Engineer: A leucine sits beside a proline on a helix of the target, a DUF3168 domain-containing protein from Oceanibaculum. Our binder is a nanobody, numbered sequentially like the target.

The target sequence is: MEQALAAWLLAQLPVAAILGARLYPLVLPQEGQLPAATYQRIGADIEYDLDGPAGLERPLVQIDCWGSSFADARGLAGAIRDALHGYAGPMGDVTVQRIIIEREADEYEAETQLYRCGADYRISVST

The starting nanobody is: QVQLQQSGGGLVQAGGSLRLSCAASGRTSSIYASGWFRQAPGKEREFVGGIILSSDTITYADSVRGRFTISRDDAKATVYLQMNSLKPEDTAVYYCATNVRSPRGRISPENQIWGQGTQVTVSS

Analyst: That leucine is L13. The binder's A33, F37 and F47 rest against it, and Q112 hydrogen-bonds to the target backbone at A11 and L13. Every structure and outcome here is a computed estimate, not a measurement.

Engineer: Is N99->H, in CDR3, beneficial, detrimental or neutral?

Analyst: Beneficial, by prediction, so it becomes the current lead. Both side chains lie against the target's P14, but a flat imidazole probably suits the proline ring better than an amide. The binder's I107 gains contact with target A79 and its F47 with target G20, while its P109 leaves target A83. Binder R65 also nears the like-charged target R22.

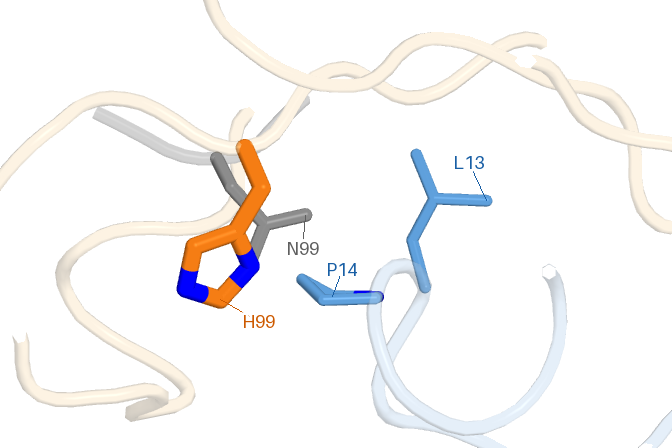
N99->H beside target L13 and P14, with the old side chain gray, the new one orange and target residues blue. Here and below, any dashes link polar atoms that lie close in one sampled model; a bond that most other predictions lack is treated as absent in the text.

Engineer: What's the verdict on A33->G, in CDR1?

Analyst: Unfavourable, with much weaker predicted binding. Alanine's methyl rests on the target's L13, which glycine hardly reaches. The binder's I107 also loses target A79 and A83 and its backbone hydrogen bond to target D82. That methyl may help seat the whole binder.

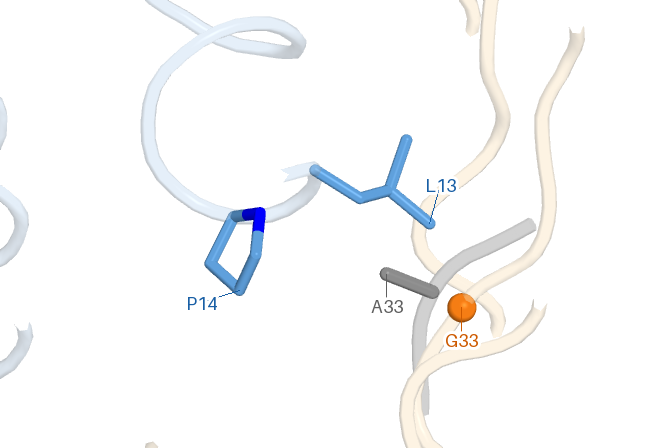
A33->G beside target L13 and P14.

Engineer: What does T57->R, in CDR2, do to the interaction?

Analyst: It tightens it in the prediction, and this mutant is now the current lead. Threonine makes no lasting contact. Arginine lays its long stem against the target's I18 and forms a salt bridge with the target's D72, so reach and positive charge both seem useful.

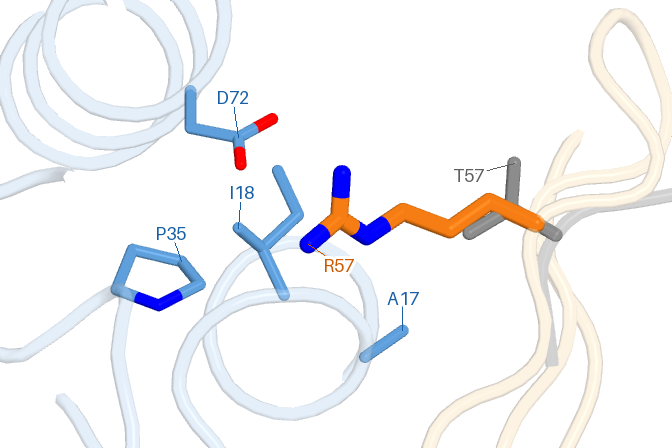
T57->R with target A17, I18, P35 and D72.

Engineer: Does the mutant with S34->N, R57->P and I107->L outperform the current lead, or not?

Analyst: It is predicted to underperform badly. Proline gives up the target's I18 and D72. In CDR3, I107 spans target Q12, P14, A79, D82 and A83, whereas leucine keeps only P14. Position 34 just grazes target L13 either way, and binder Y32 loses target P14. The losses at 57 and 107 are plausible causes, but I can't separate them.

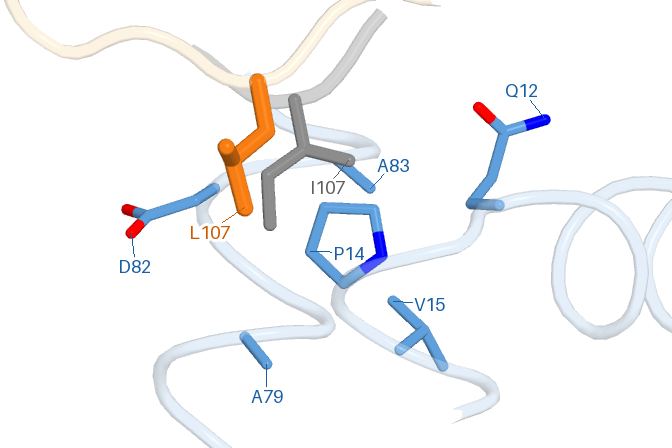
I107->L with target Q12, P14, A79, D82 and A83.

Engineer: In which direction, if any, does H99->W move binding?

Analyst: Sharply downward, as modelled. Tryptophan adds the target's Q12 and L13 to histidine's P14 contact, and binder P109 regains target A83. But binder R106 loses its hydrogen bond to the target's H85 backbone, and I107 loses target A79 and its D82 backbone bond. The larger ring probably pushes CDR3 out of place.

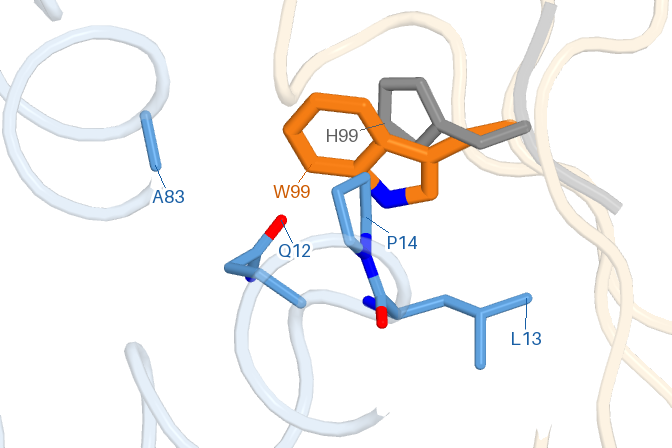
H99->W with target Q12, L13, P14 and A83.

Engineer: Is A33->L good or bad news?

Analyst: Bad news: predicted binding falls a long way. Leucine touches the target's P14 as well as L13, yet the binder's Y32, I52 and R57 lose target P14, A17 and the D72 salt bridge, respectively. With glycine also faring poorly, this space seems sized for a methyl.

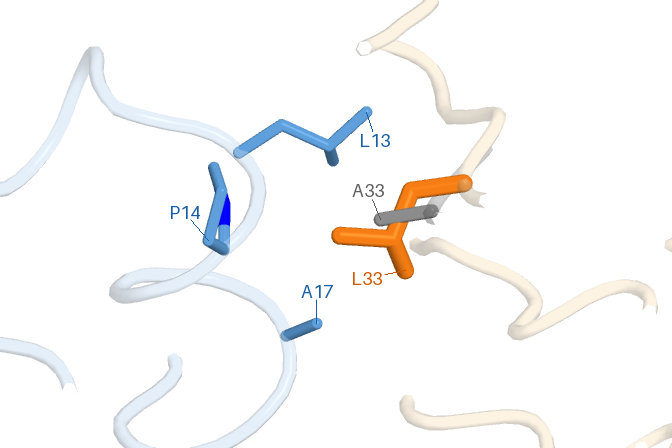
A33->L with target L13, P14 and A17.

Engineer: How would you label Q112->R, in CDR3?

Analyst: Strongly detrimental, by prediction. Glutamine lies against the target's L13 and hydrogen-bonds to the backbone of A11 and L13. With arginine there is no reliable pose to read contacts from. I suspect the longer, charged side chain can't reproduce the amide's geometry.

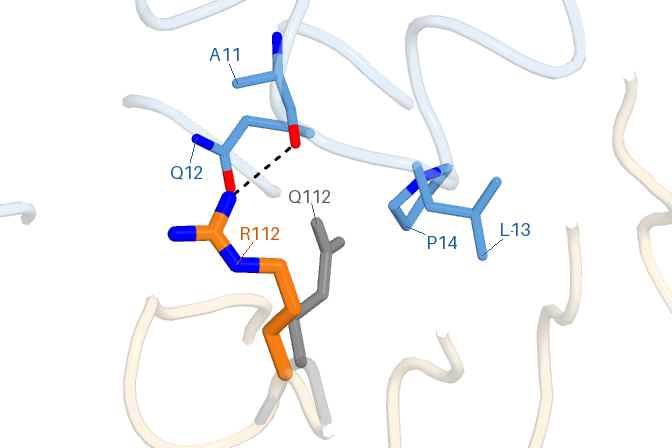
Q112->R with target A11, Q12, L13 and P14.

Engineer: And the verdict on G50->A, A97->P and P109->R together?

Analyst: Unfavourable, with far weaker computed binding. Binder A50 and P97 settle more closely on target A17 and L13, respectively. However, P109 sits against the target's aromatic W8 and Y87, while arginine only brushes Y87. Binder F37 trades target L13 for L10 and binder W114 picks up target A11, but R57's salt bridge and R106's bond to target H85 go. The pose seems to shift, and no single swap can be blamed.

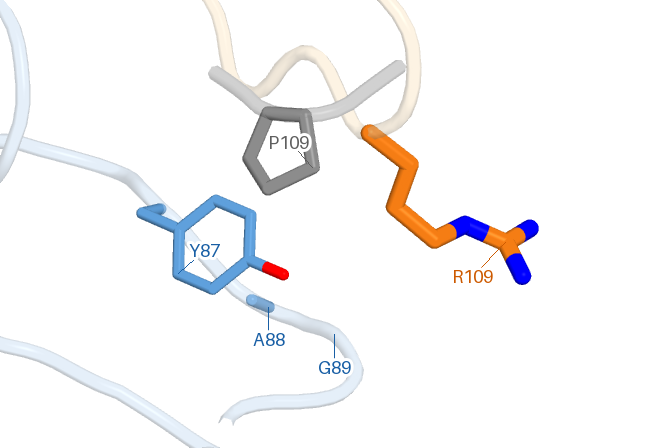
P109->R with target Y87, A88 and G89, the old binder laid onto the new pose.

Engineer: What do the CDR3 swaps T98->G, G105->N and I107->R do to the interaction?

Analyst: They are expected to loosen it greatly. Position 98 stays marginal to the target's L13, and 105 loses its faint touch on target D82. Arginine at 107 abandons isoleucine's patch and merely skims target G86, while binder R106 loses target H85. A charge probably suits that largely nonpolar patch poorly, though the other swaps may contribute.

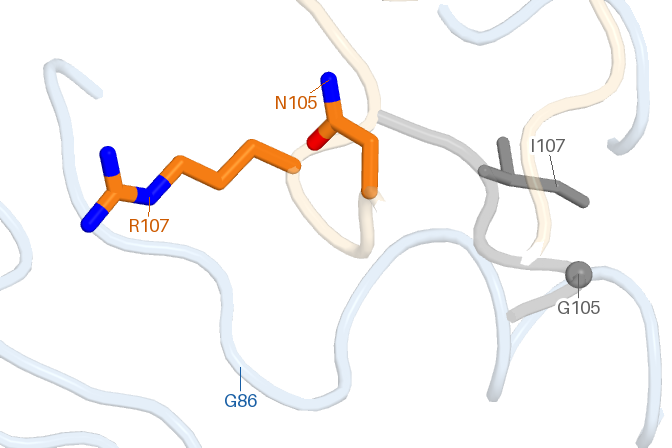
I107->R and G105->N near target G86, the old binder laid onto the new pose.

Engineer: Does the mutant with H99->M, S108->Q and P109->W beat the current lead, or not?

Analyst: It falls far short in the prediction. Methionine keeps the target's P14, but binder Q108 and W109 find no stable partner, giving up a light touch on target Q12 and the packing on W8 and Y87. Binder I107 loses target P14 and A79, and R106 loses target H85. F37 gains target A16, but the swaps together appear to unseat CDR3.

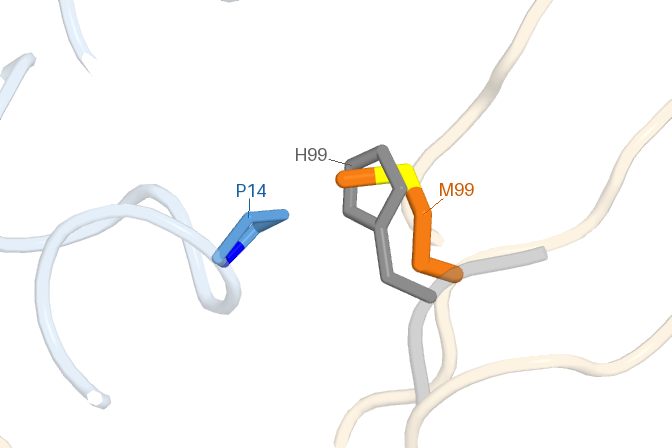
H99->M beside target P14.

Engineer: Which way does binding go with T59->Y, in CDR2?

Analyst: Steeply downward, in the model. Threonine both rests on the target's A17 and hydrogen-bonds to its backbone; tyrosine keeps only the packing, presumably because its hydroxyl sits too far out. Binder F37 and F47 gain target A16 and L13, but F47 loses target G20, I52 loses A17, and R57 loses its salt bridge.

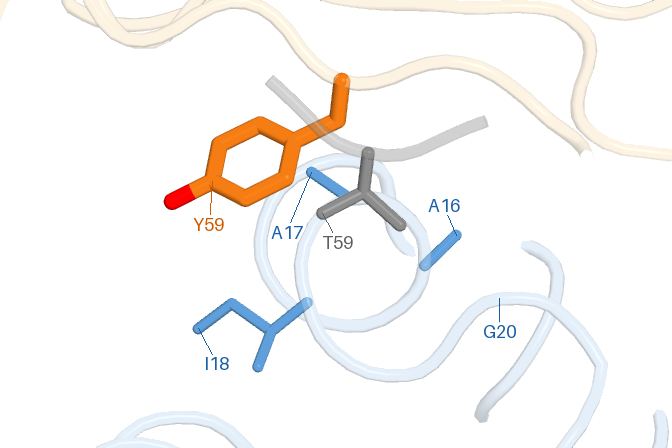
T59->Y with target A16, A17, I18 and G20.

Engineer: Is the combination of G35->K, T98->N and S108->T good or bad news?

Analyst: Bad news, with a large predicted loss. The original residues only skim the target, 35 and 98 at L13 and 108 at Q12, yet the mutant has no trustworthy pose. Lysine may not fit where CDR1's glycine lies near L13, but that swap isn't isolated.

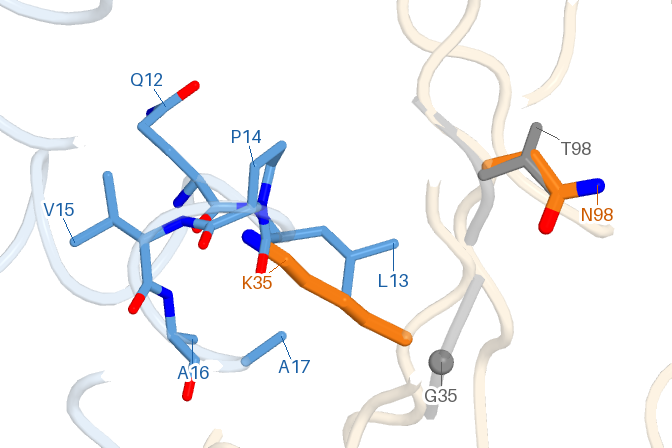
G35->K and T98->N near target Q12 through A17, the mutant laid onto the earlier design's pose.

Engineer: Beneficial, detrimental or neutral for R57->M, T98->F and I107->M?

Analyst: Detrimental by a wide predicted margin. Uncharged M57 can't form the salt bridge to the target's D72 and only grazes A17 and I18. M107 keeps target P14 and D82 but loses Q12, A79, A83 and the backbone bond. F98 adds no real contact, and binder Y32 leaves target P14. Hydrophobicity alone seems insufficient at 57 and 107, although the effects are entangled.

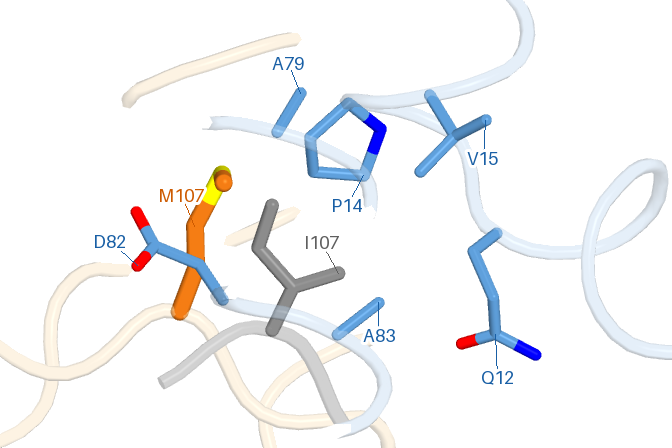
I107->M with target Q12, P14, A79, D82 and A83.

Engineer: What's the verdict on R106->N, in CDR3?

Analyst: Unfavourable, with modelled binding much reduced. Arginine hydrogen-bonds to the target's H85 backbone and lies against G86; asparagine holds neither, probably being too short. Binder I107 also loses its backbone bond to target D82, and F47 comes off target A17.

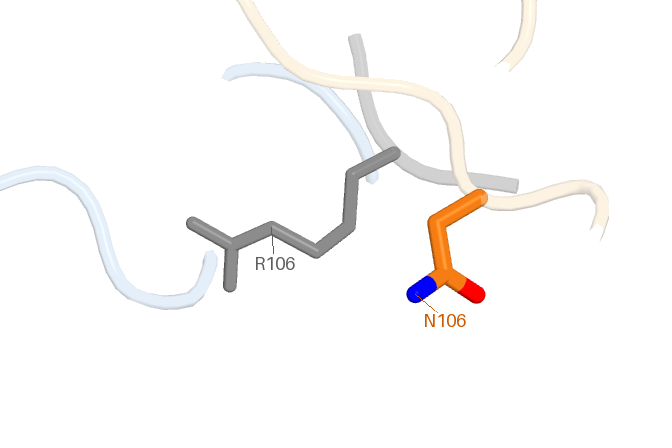
R106->N, the old binder laid onto the new pose, with no target residue close enough to draw.

Engineer: What does G35->F do to the interaction?

Analyst: It loosens it severely, by prediction. Glycine scarcely meets the target's L13, and phenylalanine leaves no dependable pose. Since this swap stands alone, it suggests that the absence of a side chain is what makes room for the target helix.

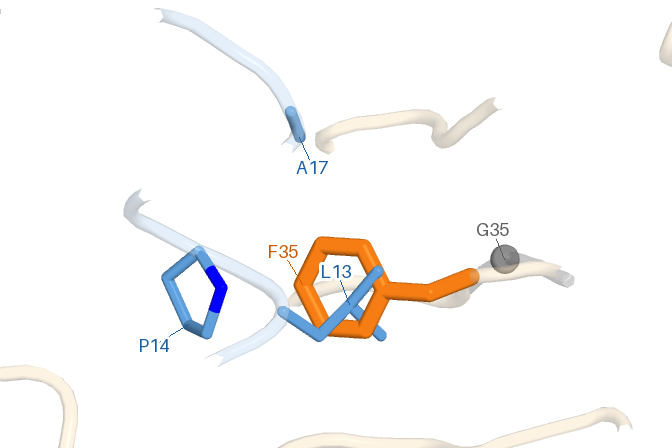
G35->F near target L13, P14 and A17, the mutant laid onto the earlier design's pose.

Engineer: Does the mutant with I51->S, I52->L and T98->S outperform the current lead, or not?

Analyst: It is predicted to outperform it, and becomes the current lead. In CDR2, I52 meets only the target's A17, whereas leucine covers P14, A17 and I18. Positions 51 and 98 remain marginal, and binder A33 gains target P14. That outweighs R106 losing target H85 and P109 losing target Y87, it seems. Leucine's different branching is a plausible explanation, but the credit belongs to the set.

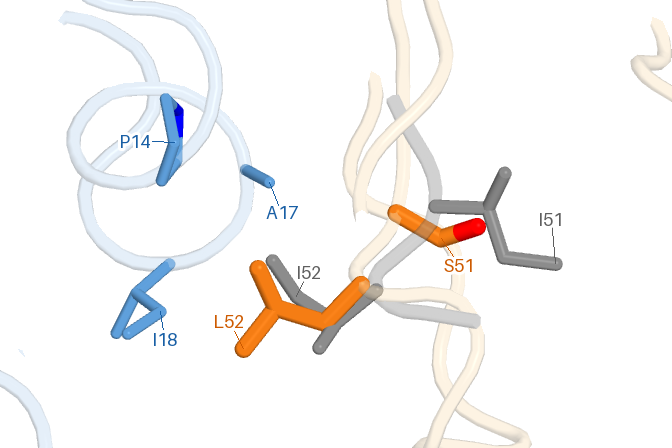
I52->L and I51->S with target P14, A17 and I18.

Engineer: Which way does binding move with S51->A, A97->I and S98->Q?

Analyst: Downward, in the prediction. Positions 51 and 98 still hardly touch the target. Binder I97 presses on target L13, which alanine only grazes, and P109 regains target Y87. But binder Q112 loses its packing on L13, and I107 loses target Q12. Added bulk may displace those neighbours, though the contacts don't single out a swap.

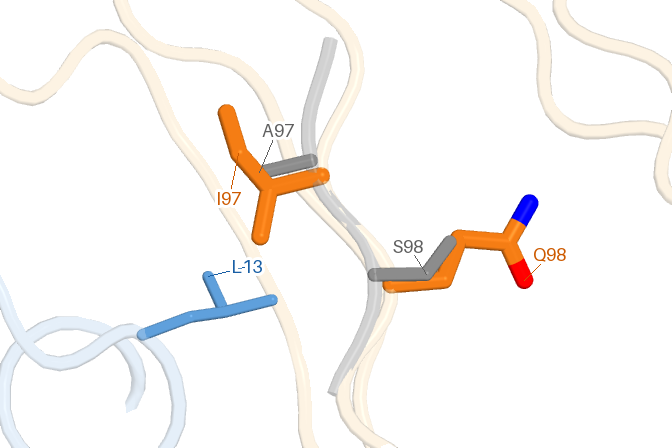
A97->I and S98->Q beside target L13.

Engineer: Which design comes out best overall?

Analyst: The one carrying N99->H, T57->R, I51->S, I52->L and T98->S. Its predicted binding is far better than the starting design's, and its modelled interface is confident.

Its sequence is: QVQLQQSGGGLVQAGGSLRLSCAASGRTSSIYASGWFRQAPGKEREFVGGSLLSSDRITYADSVRGRFTISRDDAKATVYLQMNSLKPEDTAVYYCASHVRSPRGRISPENQIWGQGTQVTVSS

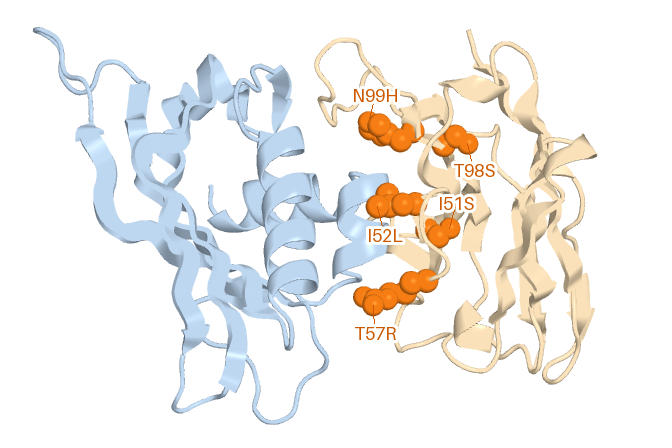
The whole final complex, with the target pale blue, the binder pale orange and side chains that differ from the start as orange spheres.

Engineer: So what does this target want from a binder?

Analyst: The predictions favour a close fit around the target's L13, P14 and A17. On the binder, that means small A33 and bare G35 beside F37, a modest ring at H99 and, tentatively, leucine at 52. Branched, nonpolar I107 covers the patch from target P14 to A83 and bonds backbone to backbone with D82, while compact P109 rests on target W8.

They also favour polar groups of the right length: binder Q112 for the target backbone at A11 and L13, T59 for that at A17, R106 for the loop at H85 and G86, and positively charged R57 for target D72. They argue against shortening R106, stripping A33's methyl, or putting large side chains at 33, 35, 59, 99 or 112. Extra contact with L13 or P14 is a poor bargain when it costs the surrounding hydrogen bonds and salt bridge.